Client: The target is a recombinase family protein: MEGQKREWIYCAIDAPEDSGNTLKDQRQQLMDYAEQMGFEIAGSASDTGRQPFWERSGFCEFIESAKNGRTDILLLASLHCIGHTAMQLAQFQAMAGSLGIEVYSPMTGAMQFCQ

The starting antibody Fv is: VH: EVQLVESGGGLVQPGGSLRLSCAASGFTFSDYYMHWVRQAPGKGLEWVGAINVDSGKTNYADSVKGRFTISADTSKNTAYLQMNSLRAEDTAVYYCARTKGRGIGLGLGYWGQGTLVTVSS VL: DIQMTQSPSSLSASVGDRVTITCRASQVIIFLLAWYQQKPGKAPKLLIYAADILESGVPSRFSGSGSGTDFTLTISSLQPEDFATYYCQQSLIFPLTFGQGTKVEIK

The predicted pose of the binder on its target:
Amino acid sequence: MEGQKREWIYCAIDAPEDSGNTLKDQRQQLMDYAEQMGFEIAGSASDTGRQPFWERSGFCEFIESAKNGRTDILLLASLHCIGHTAMQLAQFQAMAGSLGIEVYSPMTGAMQFCQ
Amino acid sequence: EVQLVESGGGLVQPGGSLRLSCAASGFTFSDYYMHWVRQAPGKGLEWVGAINVDSGKTNYADSVKGRFTISADTSKNTAYLQMNSLRAEDTAVYYCARTKGRGIGLGLGYWGQGTLVTVSS
Amino acid sequence: DIQMTQSPSSLSASVGDRVTITCRASQVIIFLLAWYQQKPGKAPKLLIYAADILESGVPSRFSGSGSGTDFTLTISSLQPEDFATYYCQQSLIFPLTFGQGTKVEIK
Repeated sequence: MEGQKREWIYCAIDAPEDSGNTLKDQRQQLMDYAEQMGFEIAGSASDTGRQPFWERSGFCEFIESAKNGRTDILLLASLHCIGHTAMQLAQFQAMAGSLGIEVYSPMTGAMQFCQ
Repeated sequence: EVQLVESGGGLVQPGGSLRLSCAASGFTFSDYYMHWVRQAPGKGLEWVGAINVDSGKTNYADSVKGRFTISADTSKNTAYLQMNSLRAEDTAVYYCARTKGRGIGLGLGYWGQGTLVTVSS
Repeated sequence: DIQMTQSPSSLSASVGDRVTITCRASQVIIFLLAWYQQKPGKAPKLLIYAADILESGVPSRFSGSGSGTDFTLTISSLQPEDFATYYCQQSLIFPLTFGQGTKVEIK
């Protein structure tokens, strides 16, 4: 029955507020990419600020979908949406690998993590 | 219904070898990690190792690395634990377990009943 | 490797008591923690995964909480069938590691 990859769109900026509509622009770019790739959209969320990714409310929405087996792909503009330190990115990569989540960006395509 | 049945346990001398089997049914075997977890008498749980059945990639606890080998035979829906150079501290009930989801992150949702391995002179 | 430390190692409680067991990881494991129940002579049984999601068929008196490094299993009203040993386990990275266990005893 289910042959199409289900994806979650995640947008984020470091600023505490999105005064320049950057999140909206990210979302539209990612929606267009998902359509081109033929992904089924499972959900979307966005965050502002510099909290660790696991404390952000929007990222936690994605996590809840992934925990319940409803998400195969996380689509984001770049890994900067997740974090800015090697430690944060390593933690994210370990989490994605542990959950079997593929990570995509329009600029790089699929990013492969350990299983 | 997911079922896991271990077999192959028994008494073995130190330095000896033994192969455990975990026969799996009720799911697509190649979709999941298969794990071995052991419990020495009166002690807690110790993770031994795992195999990603699809890729064949294995991971081991340091305590068994180099002595134990995990493999899987998809034609028989069976995982194996080959135990070599056995020591007294390897005496335990050995469980096989399958992850809740396709990755490892959601814990070990399904367990066999265990098979006892006793390493004794 | 990530060390998992449970507290307490054992406790005595009466039917109807609220029981709280804690688990601490030596490194951040985000939410990738599972809780298991084990009765003597039986295989472990998954109770909670991803820190706070109840496995199917597990009574609602069990709950999990926490993120990062500090996690809690709570039994809101202890029942006779809940006397068992409980283990936490991190599921973020190999090698997977268990806490040492918490034995919940009557009285």

Consultant: All the structures and binding effects we discuss are computed, not measured.

Client: With each chain numbered sequentially and target residues unprefixed, light-chain L:L92 in CDR-L3 rests against A94 and M95. Does L:L92F weaken or strengthen the grip?

Consultant: It weakens the predicted grip. No reliable pose emerges, so I can only suggest that the ring fits this helical surface poorly.

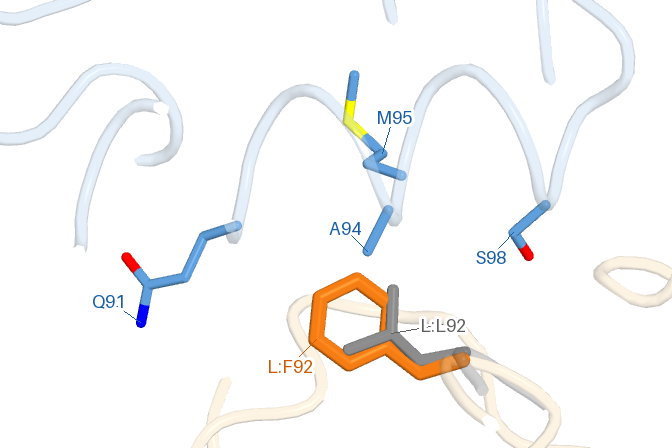
L:L92F near A94 and M95, with the old side chain gray, the new one orange and target residues blue. Dashes in these pictures mark polar contacts in a single prediction; only those that persist from model to model count as bonds in the text.

Client: L:F31 in CDR-L1 touches I63, K67 and M95. Does L:F31L leave affinity intact?

Consultant: No, predicted affinity drops. The pose is uncertain, but leucine may cover this largely nonpolar patch less fully than the ring.

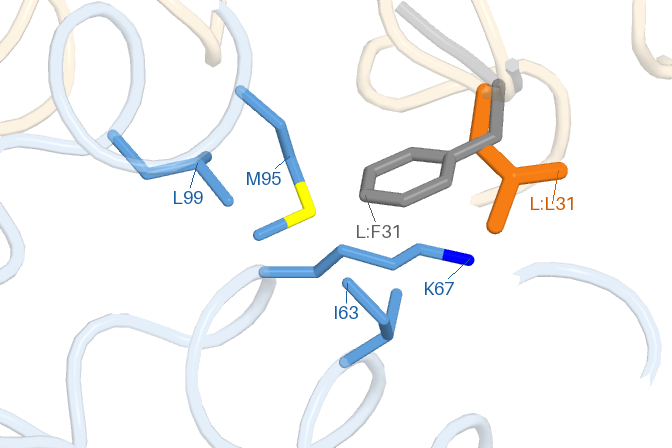
L:F31L beside I63, K67, M95 and L99.

Client: Heavy-chain H:G105 in CDR-H3 hydrogen-bonds to S98 through its backbone. What affinity change is expected for H:G105R?

Consultant: A decrease, with no dependable pose. Such a close backbone approach may leave little room for arginine.

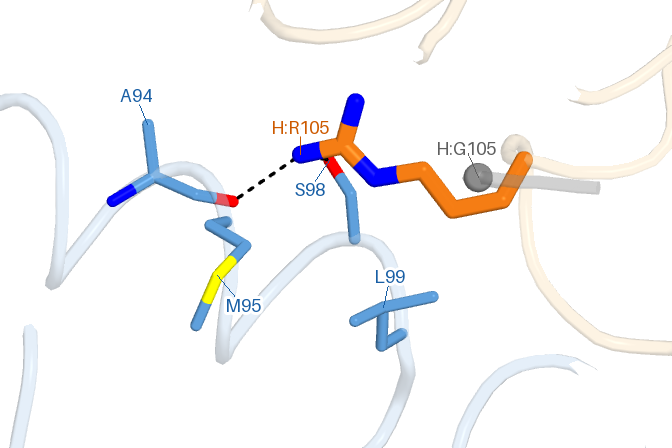
H:G105R beside A94, M95, S98 and L99.

Client: At that same S98 contact, does H:G105K do anything to binding?

Consultant: Yes, it weakens modelled binding, again leaving the placement unclear. Both replacements are long and positive, so bulk, charge or the loss of glycine's flexibility could be responsible.

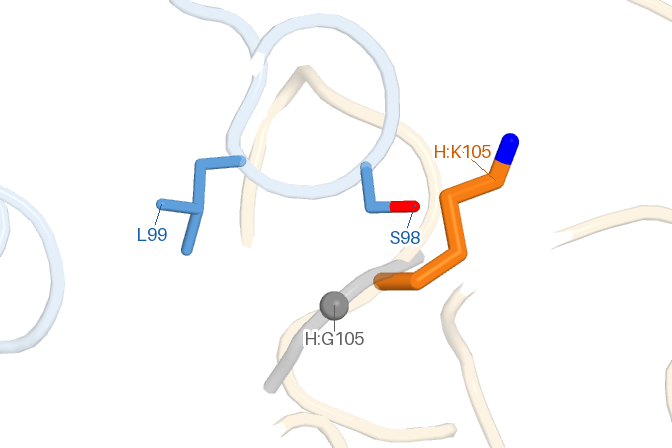
H:G105K beside S98 and L99.

Client: H:S55 in CDR-H2 hydrogen-bonds to Q115, while L:F31 meets I63, K67 and M95. Will H:S55N with L:F31D engage the target more strongly?

Consultant: No, less strongly in the prediction, and without a trustworthy pose. Aspartate may be costly against nonpolar side chains, but neither mutation is isolated here.

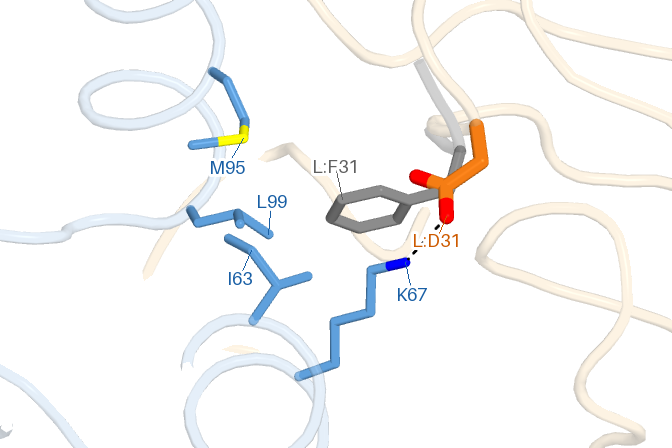
L:F31D beside I63, K67, M95 and L99.

Client: H:L106 in CDR-H3 grazes K67 and L99. Which binds more tightly, the H:L106G candidate or the baseline?

Consultant: The baseline, still the starting design, is predicted to. The candidate's contacts are unresolved; glycine may loosen the loop or remove useful bulk.

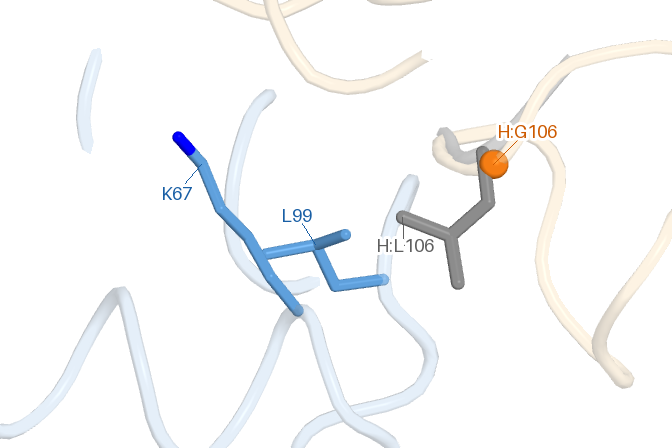
H:L106G laid onto the earlier design's pose, beside K67 and L99.

Client: Back at L:L92, against A94 and M95, does L:L92V weaken or strengthen the hold?

Consultant: It weakens the computed hold and yields no convincing pose. With both phenylalanine and valine falling short, leucine's particular reach and shape seem to matter.

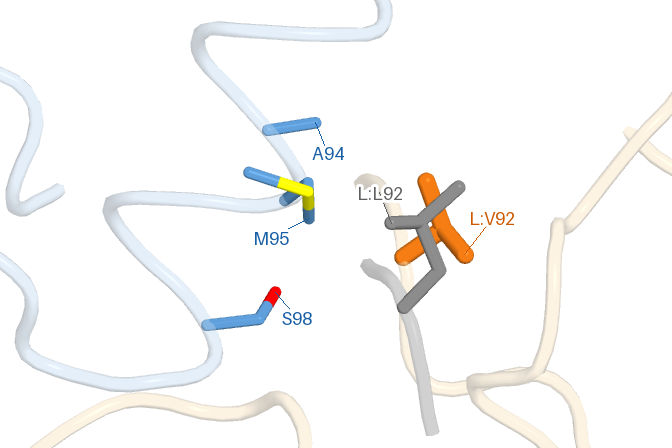
L:L92V beside A94, M95 and S98.

Client: H:L106 skims K67 and L99, and L:A50 in CDR-L2 touches K67, also hydrogen-bonding to it through the backbone. Does H:L106W with L:A50I leave affinity unchanged?

Consultant: No, predicted affinity increases, and this candidate becomes the baseline. Both new side chains lie against K67 and L99, and the tryptophan hydrogen-bonds to L99's backbone. L:I30 gains contact with Q91, while H:G105 loses a hydrogen bond to S98. Larger hydrophobic groups probably fill space around L99 and the hydrocarbon stem of K67, though I cannot divide the credit.

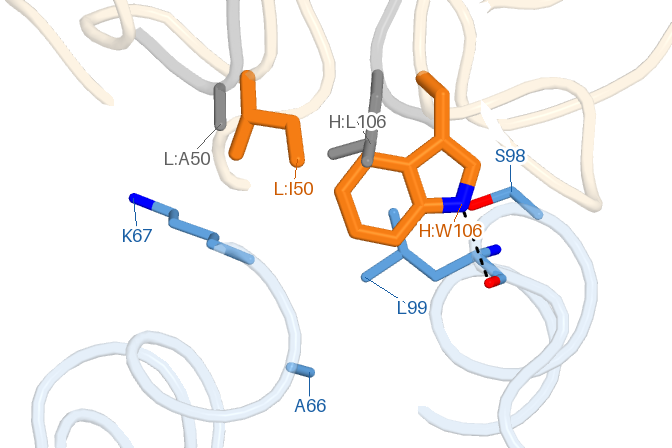
H:L106W and L:A50I beside A66, K67, S98 and L99.

Client: H:G103 in CDR-H3 has only glancing contact with S98 and G100. What affinity change is expected for H:G103R?

Consultant: An increase, so it joins the baseline. Arginine hydrogen-bonds to the backbone of G97 and lies along L99 and G100, although H:I104 loses its backbone bond to S98. A long hydrogen-bond donor plausibly suits the exposed carbonyls where this helix ends.

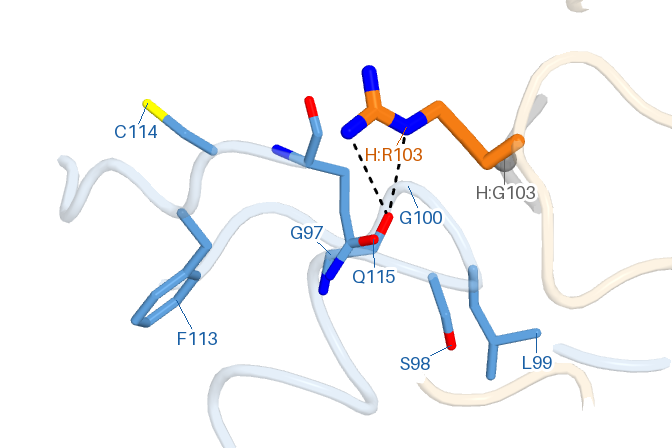
H:G103R beside G97, S98, L99 and G100.

Client: L:I53 in CDR-L2 leans on K67. Does L:I53M affect binding at all?

Consultant: Yes, it strengthens predicted binding and is carried forward. Methionine still touches K67, and elsewhere H:I104 picks up Q115. A flexible, unbranched chain may fit more easily, but the contacts do not clearly explain the gain.

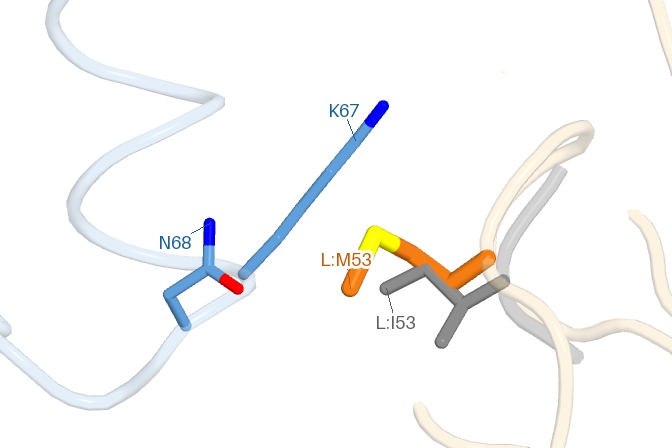
L:I53M beside K67 and N68.

Client: H:I104 in CDR-H3 now sits against S98 and Q115. Will H:I104P let the binder engage more strongly?

Consultant: No, about as strongly in the prediction, so the baseline stands. Proline only brushes those residues, and H:R103 trades S98 contact for G100. H:G105 and L:S91 gain backbone hydrogen bonds to S98, which may offset the lost packing.

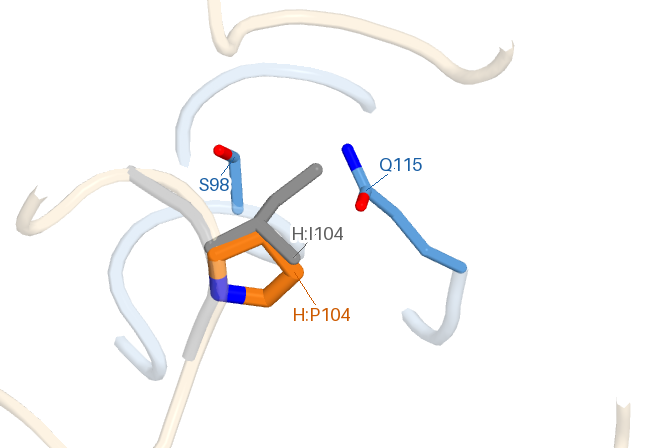
H:I104P beside S98 and Q115.

Client: L:L92 still covers A94 and M95. Which binds more tightly, the L:L92K candidate or the baseline?

Consultant: The baseline, by a large predicted margin. Lysine keeps A94 and hydrogen-bonds to Q91, and L:I50 gains a backbone bond to K67, but the M95 contact goes. New polar bonds apparently cannot repay swapping a well-fitted hydrophobe for a charge.

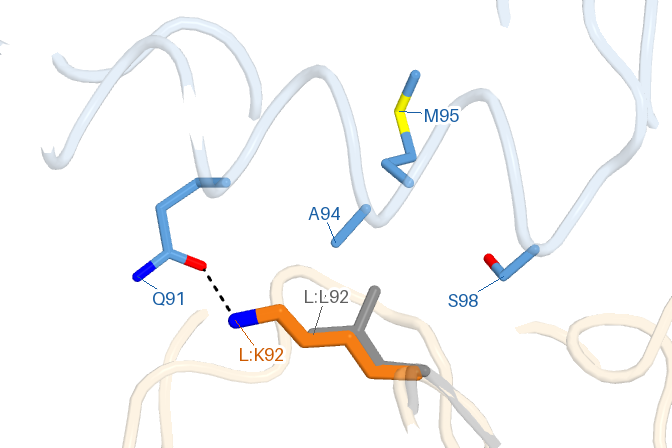
L:L92K beside Q91, A94, M95 and S98.

Client: H:Y33 in CDR-H1 now scarcely reaches Q115. L:D52 in CDR-L2 forms a salt bridge with K67, close to the like-charged E64. Does H:Y33A with L:D52G weaken or strengthen the grip?

Consultant: It weakens the modelled grip. Neither new residue holds a steady contact. H:I104 also loses S98 and Q115, and L:I50 loses L99, despite gains elsewhere at S98 and A66. Losing the salt bridge may outweigh any relief from E64 repulsion, but either mutation could contribute.

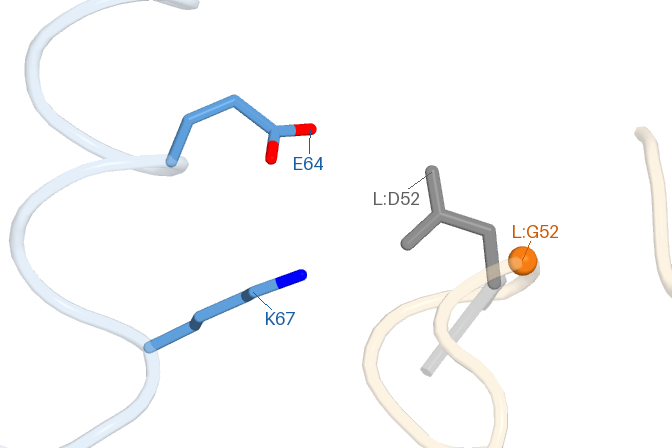
L:D52G beside E64 and K67.

Client: H:I104 contacts S98 and Q115, and L:L32 in CDR-L1 nestles against M95 and L99. Does H:I104L with L:L32A leave affinity intact?

Consultant: No, computed affinity drops sharply. The new leucine just grazes S98, alanine has no lasting contact, and H:R103 loses its packing against S98. Since H:I104 tolerates proline, I suspect the hydrophobic gap left by L:L32A, though this pair cannot prove it.

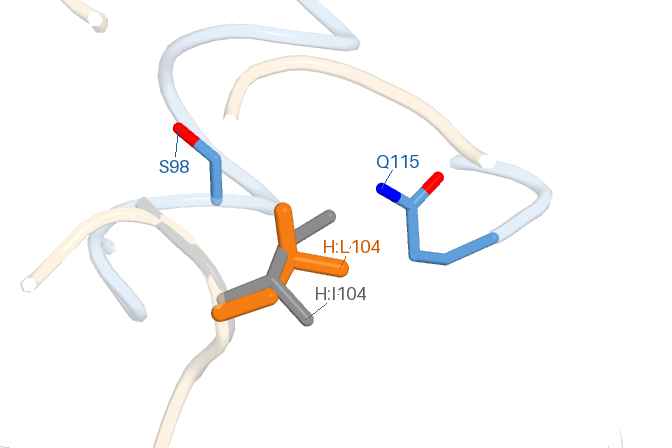
H:I104L beside S98 and Q115.

Client: H:W106 covers K67 and L99 and bonds to L99's backbone, while L:M53 touches K67. What affinity change is expected for H:W106L with L:M53R?

Consultant: A decrease. Arginine keeps K67, adding a salt bridge with E64 and a hydrogen bond to N68. However, leucine hardly reaches L99, L:I50 loses L99 and H:I104 loses Q115, even as L:F31 gains K67 and L99. The polar gains may not replace tryptophan's packing, or arginine may itself be unfavorable beside positive K67.

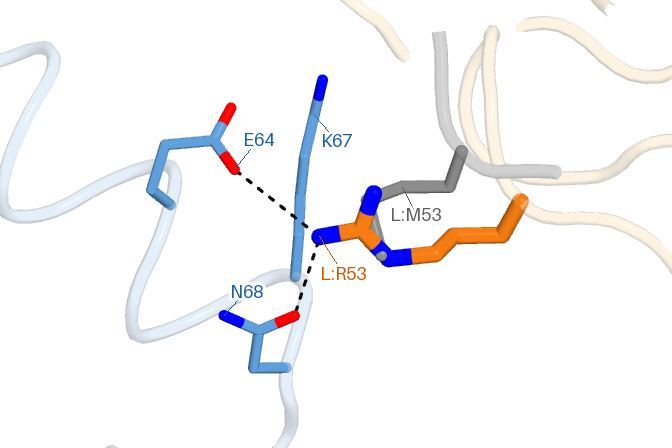
L:M53R beside E64, K67 and N68.

Client: H:Y33 lightly brushes Q115, and L:F31 now lies against W54, I63 and M95. Does H:Y33F with L:F31Q do anything to binding?

Consultant: Not really; it is predicted to be neutral and is not kept. H:F33 still brushes Q115, while glutamine skims I63, E64 and K67. L:I30 loses Q91, L:L32 loses M95, and H:R103 gains G100. The contacts do not explain this tolerance, but the L:F31 ring appears dispensable in this setting.

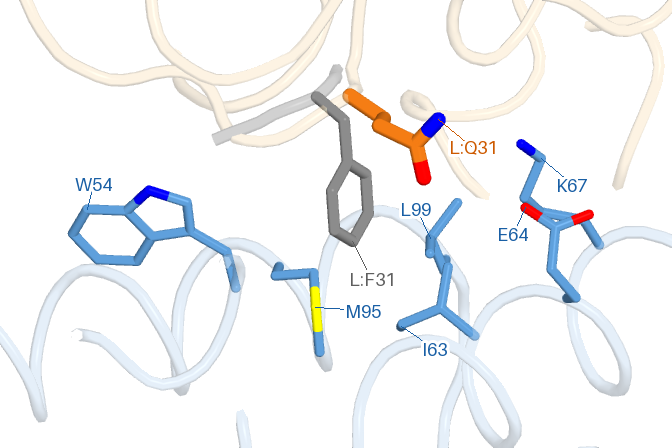
L:F31Q beside W54, I63, E64, K67 and M95.

Client: Which design is best overall?

Consultant: The one carrying H:G103R, H:L106W, L:A50I and L:I53M. It has a confidently modelled interface and far better predicted binding than the start. Its sequence is: VH: EVQLVESGGGLVQPGGSLRLSCAASGFTFSDYYMHWVRQAPGKGLEWVGAINVDSGKTNYADSVKGRFTISADTSKNTAYLQMNSLRAEDTAVYYCARTKGRRIGWGLGYWGQGTLVTVSS VL: DIQMTQSPSSLSASVGDRVTITCRASQVIIFLLAWYQQKPGKAPKLLIYIADMLESGVPSRFSGSGSGTDFTLTISSLQPEDFATYYCQQSLIFPLTFGQGTKVEIK

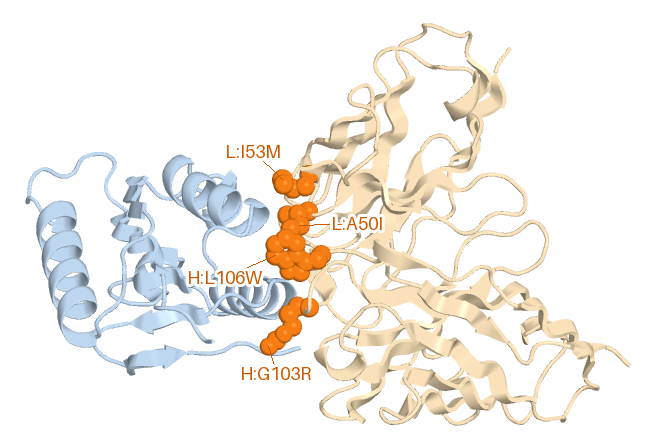
The whole final complex, with the target pale blue, the binder pale orange and side chains that differ from the start as orange spheres.

Client: What does this target want from a binder?

Consultant: The predictions favor well-fitted hydrophobic cover over its helices. L:V28 and L:I30 meet W54 and Q91, L:L32 spans M95 and L99, and L:L92 covers A94 and M95, where leucine beats every replacement tried. L:F31 adds cover, although glutamine is tolerated there alongside H:Y33F.

Around K67 and L99, they favor the bulky pair H:W106 and L:I50, with flexible L:M53 and acidic L:D52 against the lysine. At the helix end they favor glycine at H:G105, backbone to backbone with S98, and a long arginine at H:R103. In the final model that arginine rests on S98 and L99, so its G97 hydrogen bond is less certain.

They argue against long positive side chains at H:G105, lysine at L:L92 and glycine at position H:106. On the weaker evidence of paired mutations, they also discourage trimming L:L32 or L:D52, or giving up packing around L99 for extra polar bonds nearby.